The target is a DUF86 domain-containing protein from Polaromonas eurypsychrophila.

Target sequence: MARLNPQVDYVQELLALRKIYACVQPQARWNVIAQRLGQSEIGPARLVTVVSAVKALARSLLVHAQSGSAADTSAVYGKHKYKEPQVLIESLLAHHRLPEPHAHFTEDTWPLFKHAVNFRNLVVHECTYLGQDKFPSLIAAAEEILDALIELGGIRVNAHA

Starting minibinder sequence: MTIKEQLEELLEKMEKLYEEGYITEFKLNFFKFAVENAEFFTEENLEMIKEAAQDVVDRKAKQ

Predicted complex (target, then binder):
């Protein structure tokens, strides 16, 4: 039995889904993210999920903030689709004329989040498992950033959870 | 027709195409999600979704 289905255009499906997820209103984007966050995960998988959630929400907020009155959301998405999470957040705060991240987030949240991004990249690219205890503070910092983005976007956390 | 009603019609078509093997479960689940969240979709979003659905219909028609 062939595993590849010739009736399916996998590339078209991937590209269309990516574009649509990036361009839908931030509340809808959050509702998808919340479904993923509700999945049971262990160790490094949770770090990957939370950092990816931060990236996806930050990009959605930034794209819609920059395209809100007249701009083509697809074009704005293309401008930001490969940016690192920290770059997206810096741009988003600057767009809203808010303090730079060190000042905007409390205590050591921002430097810990930058480490969370780097360790998430390590886990993904090197297929590594560094032990269960190494991520609690990194995950917590990423979750704090996520909560701040939810608040910034006026997002209702329980709309369709 | 409202955005939600149009998404519901598209979902019905996608359910049939999924059963026929023309789309993956990922695409089908997106249409289910779109109906559930229709109030957060703009006309621009709807046109993108219609295009994605039409691409499948066009591929099937070429067989």
């Amino acid at each position: 039995m062939a595993r590849l289905n010739p009736q399916v255009d996998y590339v078209q499906e991937l590209l269309a889904l990516r574009k649509i997820y990036a361009c839908v209103q931030p509340q809808a984007r959050w509702n998808v993210i919340a479904q993923r966050l509700g999945q049971s995960e262990i160790g490094p998988a949770r770090l990957v999920t939370v950092v990816s959630a931060v990236k996806a929400l930050a990009r959605s907020l930034l794209v819609h903030a920059q395209s809100g009155s007249a701009a083509d959301t697809s074009a704005v998405y293309g401008k930001h689709k490969y940016k690192e999470p920290q770059v997206l957040i810096e741009s988003l705060l600057a767009h809203h004329r808010l303090p730079e991240p060190h000042a905007h987030f409390t205590e050591d949240t921002w430097p810990l989040f930058k480490h969370a991004v780097n360790f998430r990249n390590l886990v993904v690219h090197e297929c590594t498992y560094l032990g269960q205890d190494k991520f609690p503070s990194l995950i917590a910092a990423a979750e704090e950033i996520l909560d701040a983005l939810i608040e910034l976007g006026g997002i209702r956390v329980n709309a369709h959870a | 027709m409202t955005i939600k009603e149009q998404l519901e019609e598209l979902l019905e078509k996608m359910e049939k195409l999924y059963e026929e093997g023309y789309i993956t479960e990922f695409k089908l689940n997106f249409f289910k999600f779109a109906v559930e969240n229709a109030e957060f979709f703009t006309e621009e979003n709807l046109e993108m979704i219609k295009e994605a659905a039409q691409d499948v219909v066009d591929r099937k028609a070429k067989q």

Every structure and every effect on binding described here is a computational prediction, and none has been measured.

## Variant 1: F33V

F33V, in the binder's second helix, is predicted to be severely damaging. In the starting design, Phe33 rests against Ala28, Asn31 and Val32 on a target helix. With valine, the binder can no longer be placed reliably. Valine is hydrophobic too, but probably too short to cover the same surface. The starting design remains the current lead.

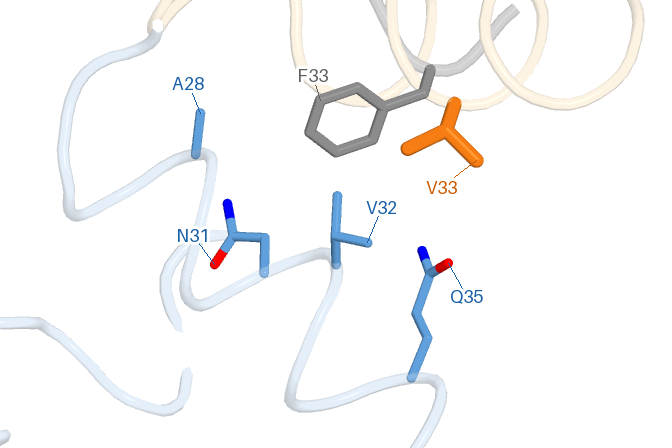
F33V beside the target's Ala28, Asn31, Val32 and Gln35, with the old side chain in gray, the new one in orange and target residues in blue. Each close-up shows one of several predicted models, with close polar atoms joined by dashes; the discussion ignores those that don't recur across predictions.

## Variant 2: A52F

A52F, in the third helix, ranks far worse than the current lead. Ala52 only grazes the target's Gln12, Ala16 and Ile20, and the variant has no dependable binding mode. A lightly touching alanine can look like room for a larger residue, but this gap is likely too narrow for a phenyl ring.

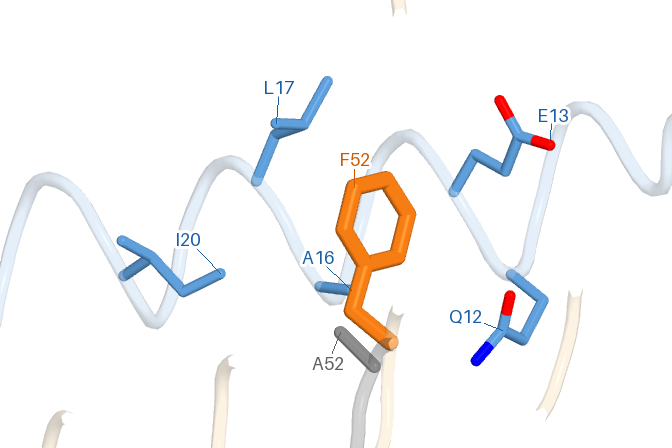
A52F with the target's Gln12, Glu13, Ala16, Leu17 and Ile20.

## Variant 3: F33W and N45V

Together, F33W and N45V are predicted to impair binding. The first enlarges the ring facing the target's Ala28, Asn31 and Val32. The second replaces a third-helix asparagine that touches the target's Val24 and hydrogen-bonds to its Cys23 backbone, a bond that a valine side chain cannot make. The modelled complex is uncertain, and this variant cannot separate crowding by the indole from loss of the bond.

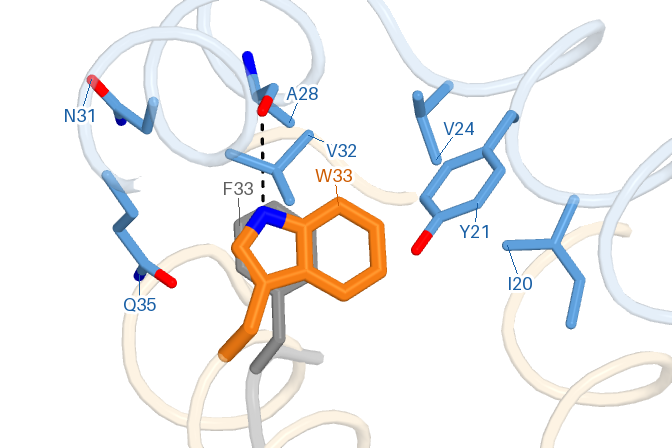
F33W near the target's Ile20, Tyr21, Val24, Ala28, Asn31, Val32 and Gln35.

## Variant 4: T24S

T24S, in the loop before the second helix, is expected to hurt binding. Thr24 lies against the target's Tyr10 and Glu13, and hydrogen-bonds to Glu13 through both backbone and side chain. Serine keeps the hydroxyl, yet the binder's position becomes unclear. The missing methyl group may supply packing or hold the hydroxyl in a useful orientation.

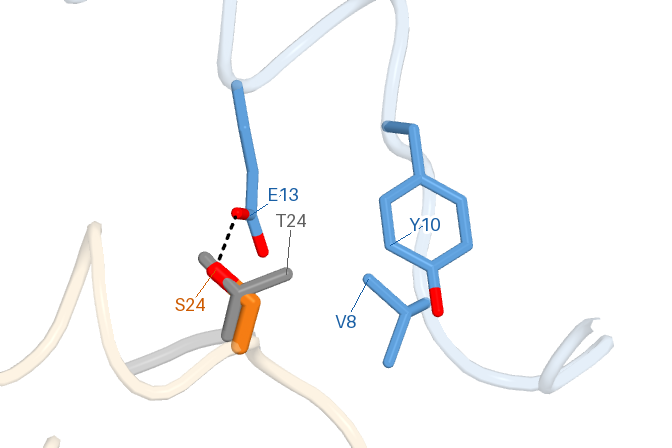
T24S alongside the target's Val8, Tyr10 and Glu13.

## Variant 5: E20H

At the end of the first helix, E20H is predicted to be harmful. Glu20 hydrogen-bonds to the target's Gln7 through its own backbone, which histidine could in principle do equally well. The contacts therefore do not explain why the variant lacks a well-defined placement.

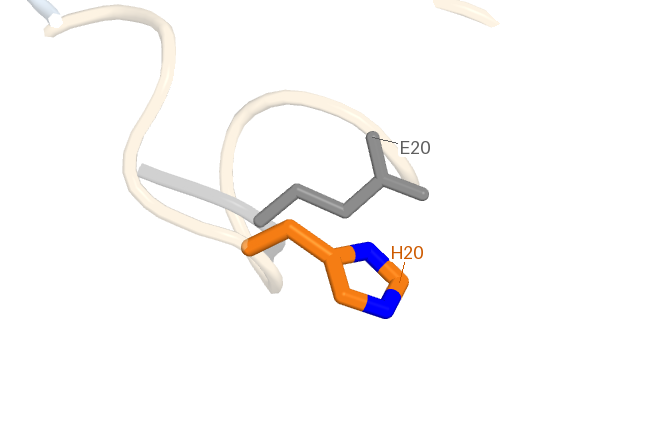
E20H, with no target residue close enough to be drawn.

## Variant 6: E20K

E20K ranks far worse than the current lead. Lysine also retains the backbone that bonds to the target's Gln7, and again no trustworthy complex emerges. Both replacements remove a negative charge, and the one that reverses it fares worse. This hints at an electrostatic role for Glu20, possibly within the binder, although no target contact demonstrates it.

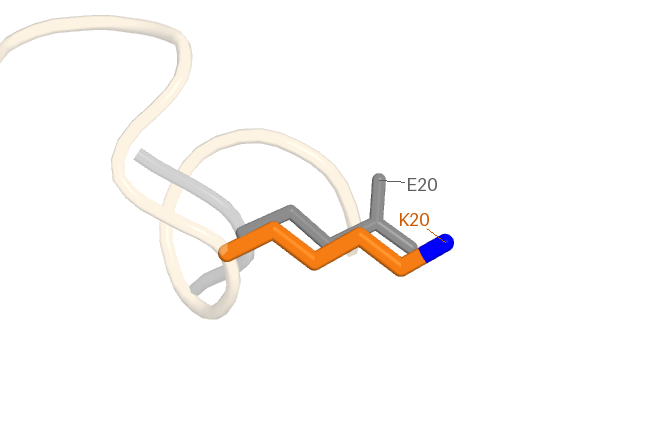
E20K laid onto the earlier design's pose, with no target residue near enough to draw.

## Variant 7: Y22W and I49A

The combination of Y22W and I49A is predicted to be strongly advantageous. In the first loop, Tyr22 both touches and hydrogen-bonds to the target's Gln7, whereas Trp22 keeps only the packing. In the third helix, Ile49 presses on the target's Ile20, which Ala49 scarcely reaches.

Other contacts shift as well. The binder's Phe33 exchanges the target's Asn31 for Tyr21, and its Glu44 gains a hydrogen bond to the target's Ser74 backbone. The binder's Asn37 stops packing against the target's Asn31, and its Glu39 loses a salt bridge to the target's Arg156. A broader ring at 22 and less bulk at 49 may let the binder settle differently, but neither mutation can be credited alone. Both are carried forward in what is now the current lead.

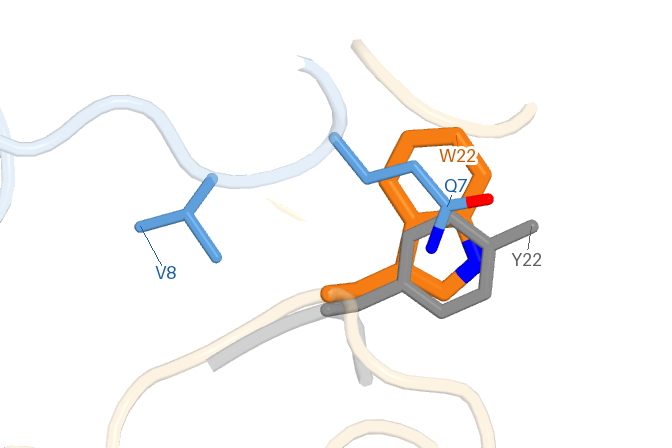
Y22W next to the target's Gln7 and Val8.

## Variant 8: F40Y

F40Y, in the loop between the second and third helices, is predicted to be tolerated, ranking about level with the current lead. Tyrosine preserves the packing of Phe40 against the target's Gln27 and Ala28 and adds a hydrogen bond to its Arg156. That bond brings no evident gain, perhaps because water serves these polar groups about as well. Phe40 is retained.

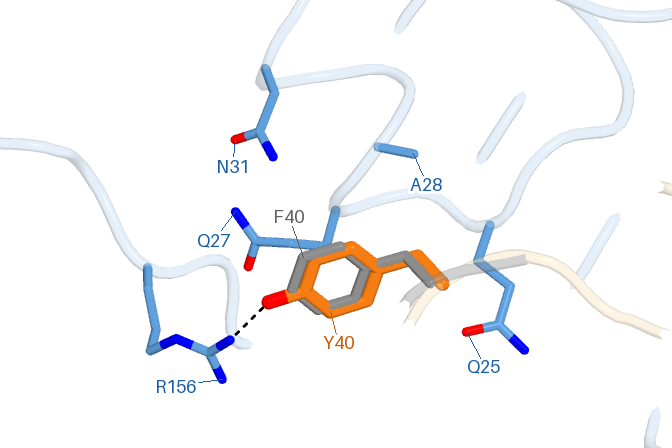
F40Y with the target's Gln25, Gln27, Ala28, Asn31 and Arg156.

## Variant 9: F40H and E44D

Pairing F40H with E44D is predicted to impair binding. His40 still meets the target's Gln27 and Ala28, though with a smaller, more polar ring. The clearer change is in the third helix, where Glu44 lies against the target's Ala71 and Thr73 and hydrogen-bonds to the Thr73 side chain and the Thr73 and Ser74 backbone. Asp44, one methylene shorter, only brushes Ala71 and Thr73. Insufficient reach is a plausible cause, but the histidine may contribute.

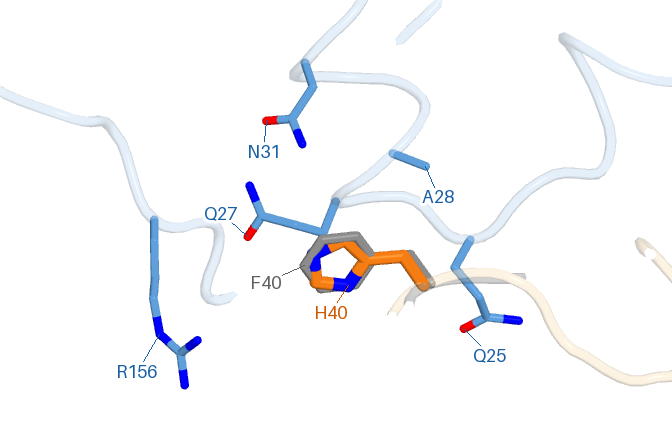
F40H facing the target's Gln25, Gln27, Ala28, Asn31 and Arg156.

## Variant 10: F30L

F30L, in the second helix, is predicted to improve binding. Leucine occupies the same hydrophobic patch as phenylalanine, formed by the target's Leu17, Ile20 and Tyr21. New packing appears elsewhere, as the binder's Thr24, Phe33 and Phe41 reach the target's Val8, Val24 and Ile20, respectively. The smaller side chain seems to cover the patch while letting other residues sit closer. Leu30 joins the current lead.

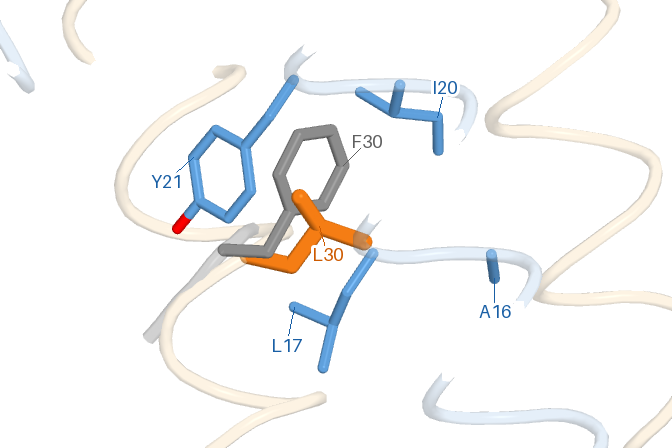
F30L against the target's Ala16, Leu17, Ile20 and Tyr21.

## Variant 11: E39D

E39D, in the loop after the second helix, is expected to hurt binding considerably. Glu39 has only a marginal contact with the target's Arg156, and Asp39 has no consistent target partner. Farther away, the binder's Phe26 gains contact with the target's Glu13 and Leu17, its Lys27 and Asp55 lose hydrogen bonds to the target's Gln12, and its Met48 leaves the target's Ile20. The local change hardly accounts for so large an effect. Aspartate may instead reshape the loop and shift the whole binder.

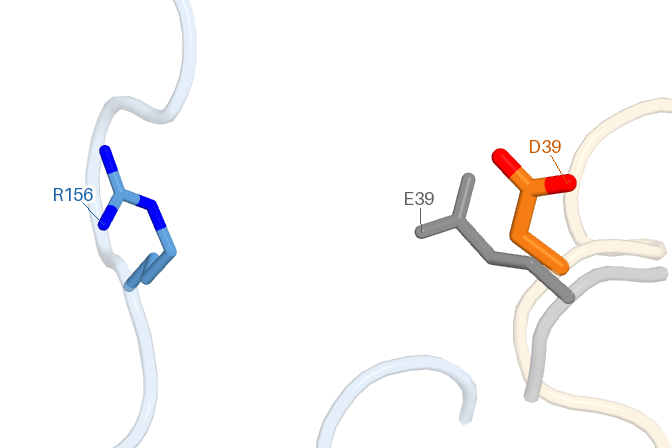
E39D and the target's Arg156.

## Variant 12: F40H and R59E

F40H combined with R59E is predicted to be highly damaging. Arg59, near the end of the third helix, hydrogen-bonds to the target's Gln7 backbone and lies against its Asp9. Glutamate cannot donate that bond and would bring a negative charge close to Asp9. Histidine also makes the ring at the target's Gln27 and Ala28 more polar. No credible arrangement is found, and although charge reversal is a likely culprit, the pair does not isolate it.

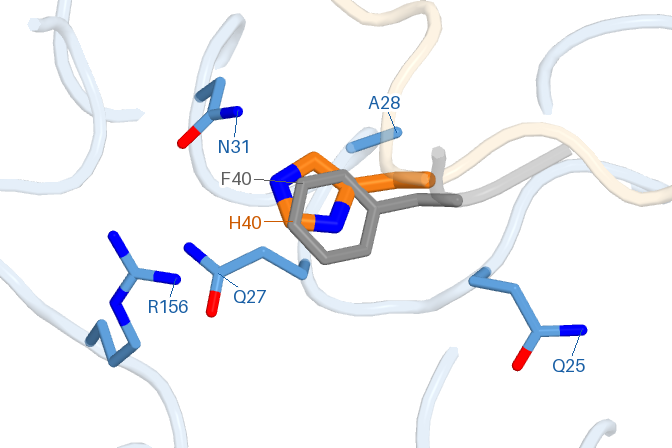
F40H among the target's Gln25, Gln27, Ala28, Asn31 and Arg156.

## Variant 13: R59Y

On its own, R59Y ranks far worse than the current lead. The modelled placement is again unreliable, this time without any added negative charge. Tyrosine and glutamate both lack arginine's flexible, positive side chain, which appears well suited to bonding with the target's Gln7 backbone while lying beside its acidic Asp9.

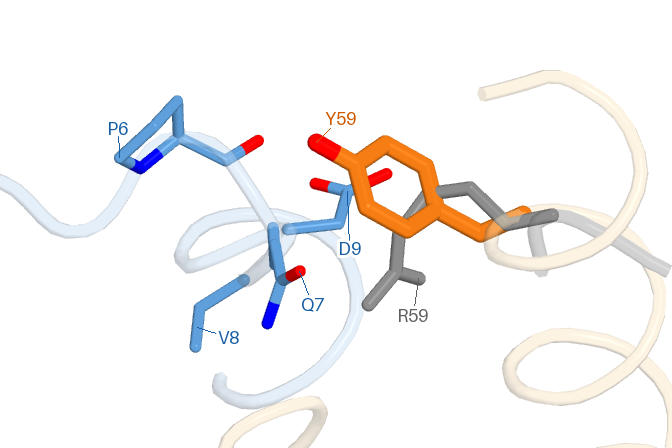
R59Y laid onto the earlier design's pose, with the target's Pro6, Gln7, Val8 and Asp9.

## Variant 14: F33V

Made in the current lead, F33V is once more predicted to be very harmful. Phe33 now spans the target's Tyr21, Val24, Ala28 and Val32, and with valine the binder finds no convincing position. The same result in two backgrounds suggests that this hydrophobic surface needs the reach of a ring.

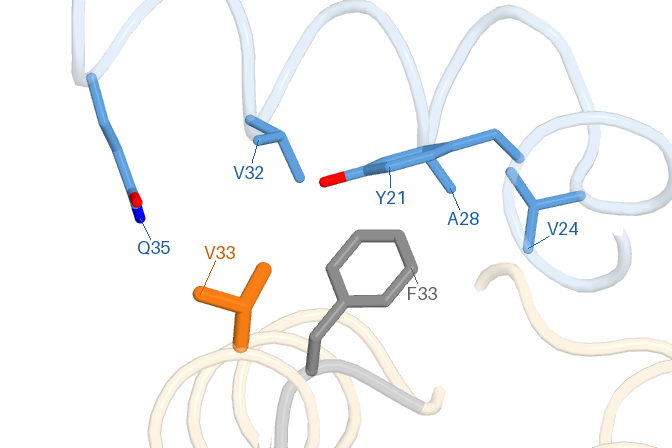
F33V with the target's Tyr21, Val24, Ala28, Val32 and Gln35.

## Variant 15: W22S

W22S is predicted to impair binding sharply. Trp22 lies against the target's Gln7, and replacing it with serine leaves the complex poorly defined. Since serine offers a hydroxyl but little surface, the position probably depends more on aromatic bulk than on hydrogen bonding, whether for covering Gln7 or supporting the binder's loop.

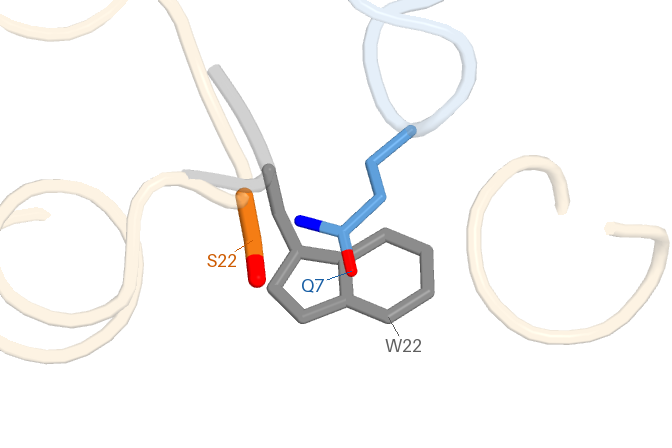
W22S laid onto the earlier design's pose, beside the target's Gln7.

## Variant 16: K27M

In the second helix, K27M is predicted to be helpful. Lys27 hydrogen-bonds to the target's Gln12 and rests against its Glu13. Methionine gives up the bond but keeps the packing, and the binder's Phe40 gains a backbone-to-backbone hydrogen bond with the target's Gln25. The useful part of lysine may be its long nonpolar stem, which methionine mimics without the cost of partly burying a charge. Met27 is carried into the current lead.

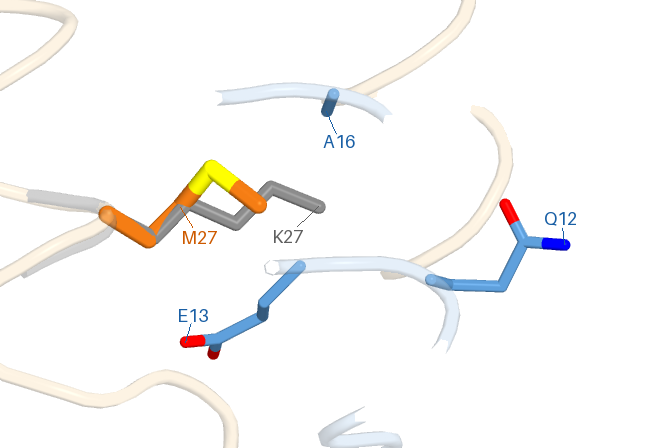
K27M near the target's Gln12, Glu13 and Ala16.

## Variant 17: N45V and D55N

N45V and D55N together are predicted to be harmless, with essentially no change in rank. Val45 loses the hydrogen bond to the target's Cys23 backbone but makes nonpolar contact with both Cys23 and Val24. Further along the third helix, Asn55 sits against the target's Gln12, which Asp55 only skims. The bond from Asn45 thus seems dispensable here, which casts some suspicion on F33W in variant 3, although the backgrounds differ and Asn55 could be compensating. Neither mutation is kept.

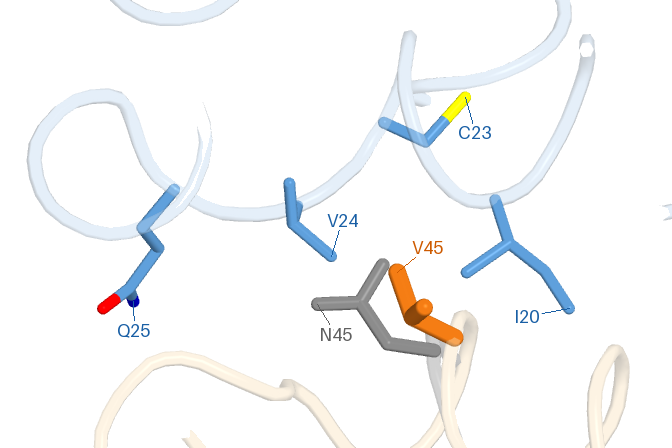
N45V with the target's Ile20, Cys23, Val24 and Gln25.

## The final design and the target's preferences

The best design overall is variant 16, which carries Y22W, K27M, F30L and I49A. It ranks far better than the starting design, and its interface is predicted with confidence.

Final sequence: MTIKEQLEELLEKMEKLYEEGWITEFMLNLFKFAVENAEFFTEENLEMAKEAAQDVVDRKAKQ

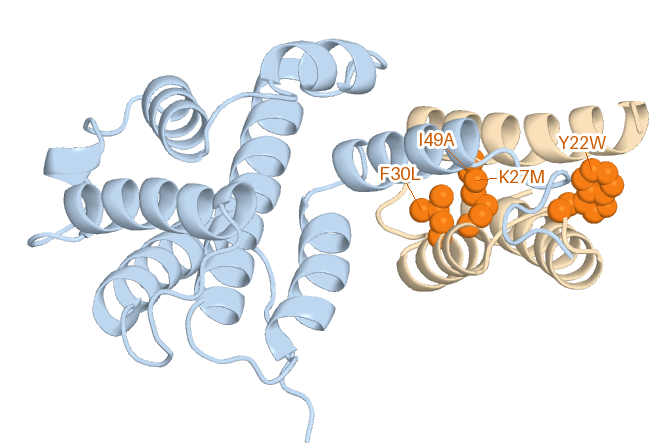
The whole final complex, with the target in pale blue, the binder in pale orange and the side chains that differ from the start as orange spheres.

The predictions favor a hydrophobic center with carefully sized side chains. On the binder, this means leucine at 30 against the target's Leu17, Ile20 and Tyr21, and phenylalanine at 33 across its Tyr21, Val24, Ala28 and Val32. The binder's Phe41 and Met48, never varied, add packing around the target's Ile20. Nearby, small residues appear to suit the binder, with alanine preferred to phenylalanine at 52 and alanine at 49 favored in company with Trp22.

Toward the target's N-terminus, the predictions favor a large aromatic at binder position 22 against Gln7, threonine at 24 and methionine at 27 against Glu13, and arginine at 59 beside the Gln7 backbone and Asp9. At the other end of the interface, they favor phenylalanine or tyrosine at 40 over the target's Gln27 and Ala28, and probably the full length of glutamate at 44 to reach its Thr73 and Ser74.

The changes predicted to be worth avoiding are shrinking binder residue 22, 24 or 33, enlarging 52, and replacing Arg59, Glu20 or Glu39, even though the glutamates' side chains make little contact with the target. Hydrogen bonds alone are a poor guide, since adding one at position 40 brings no predicted gain, and both variants that rank better while changing a polar side chain give one up.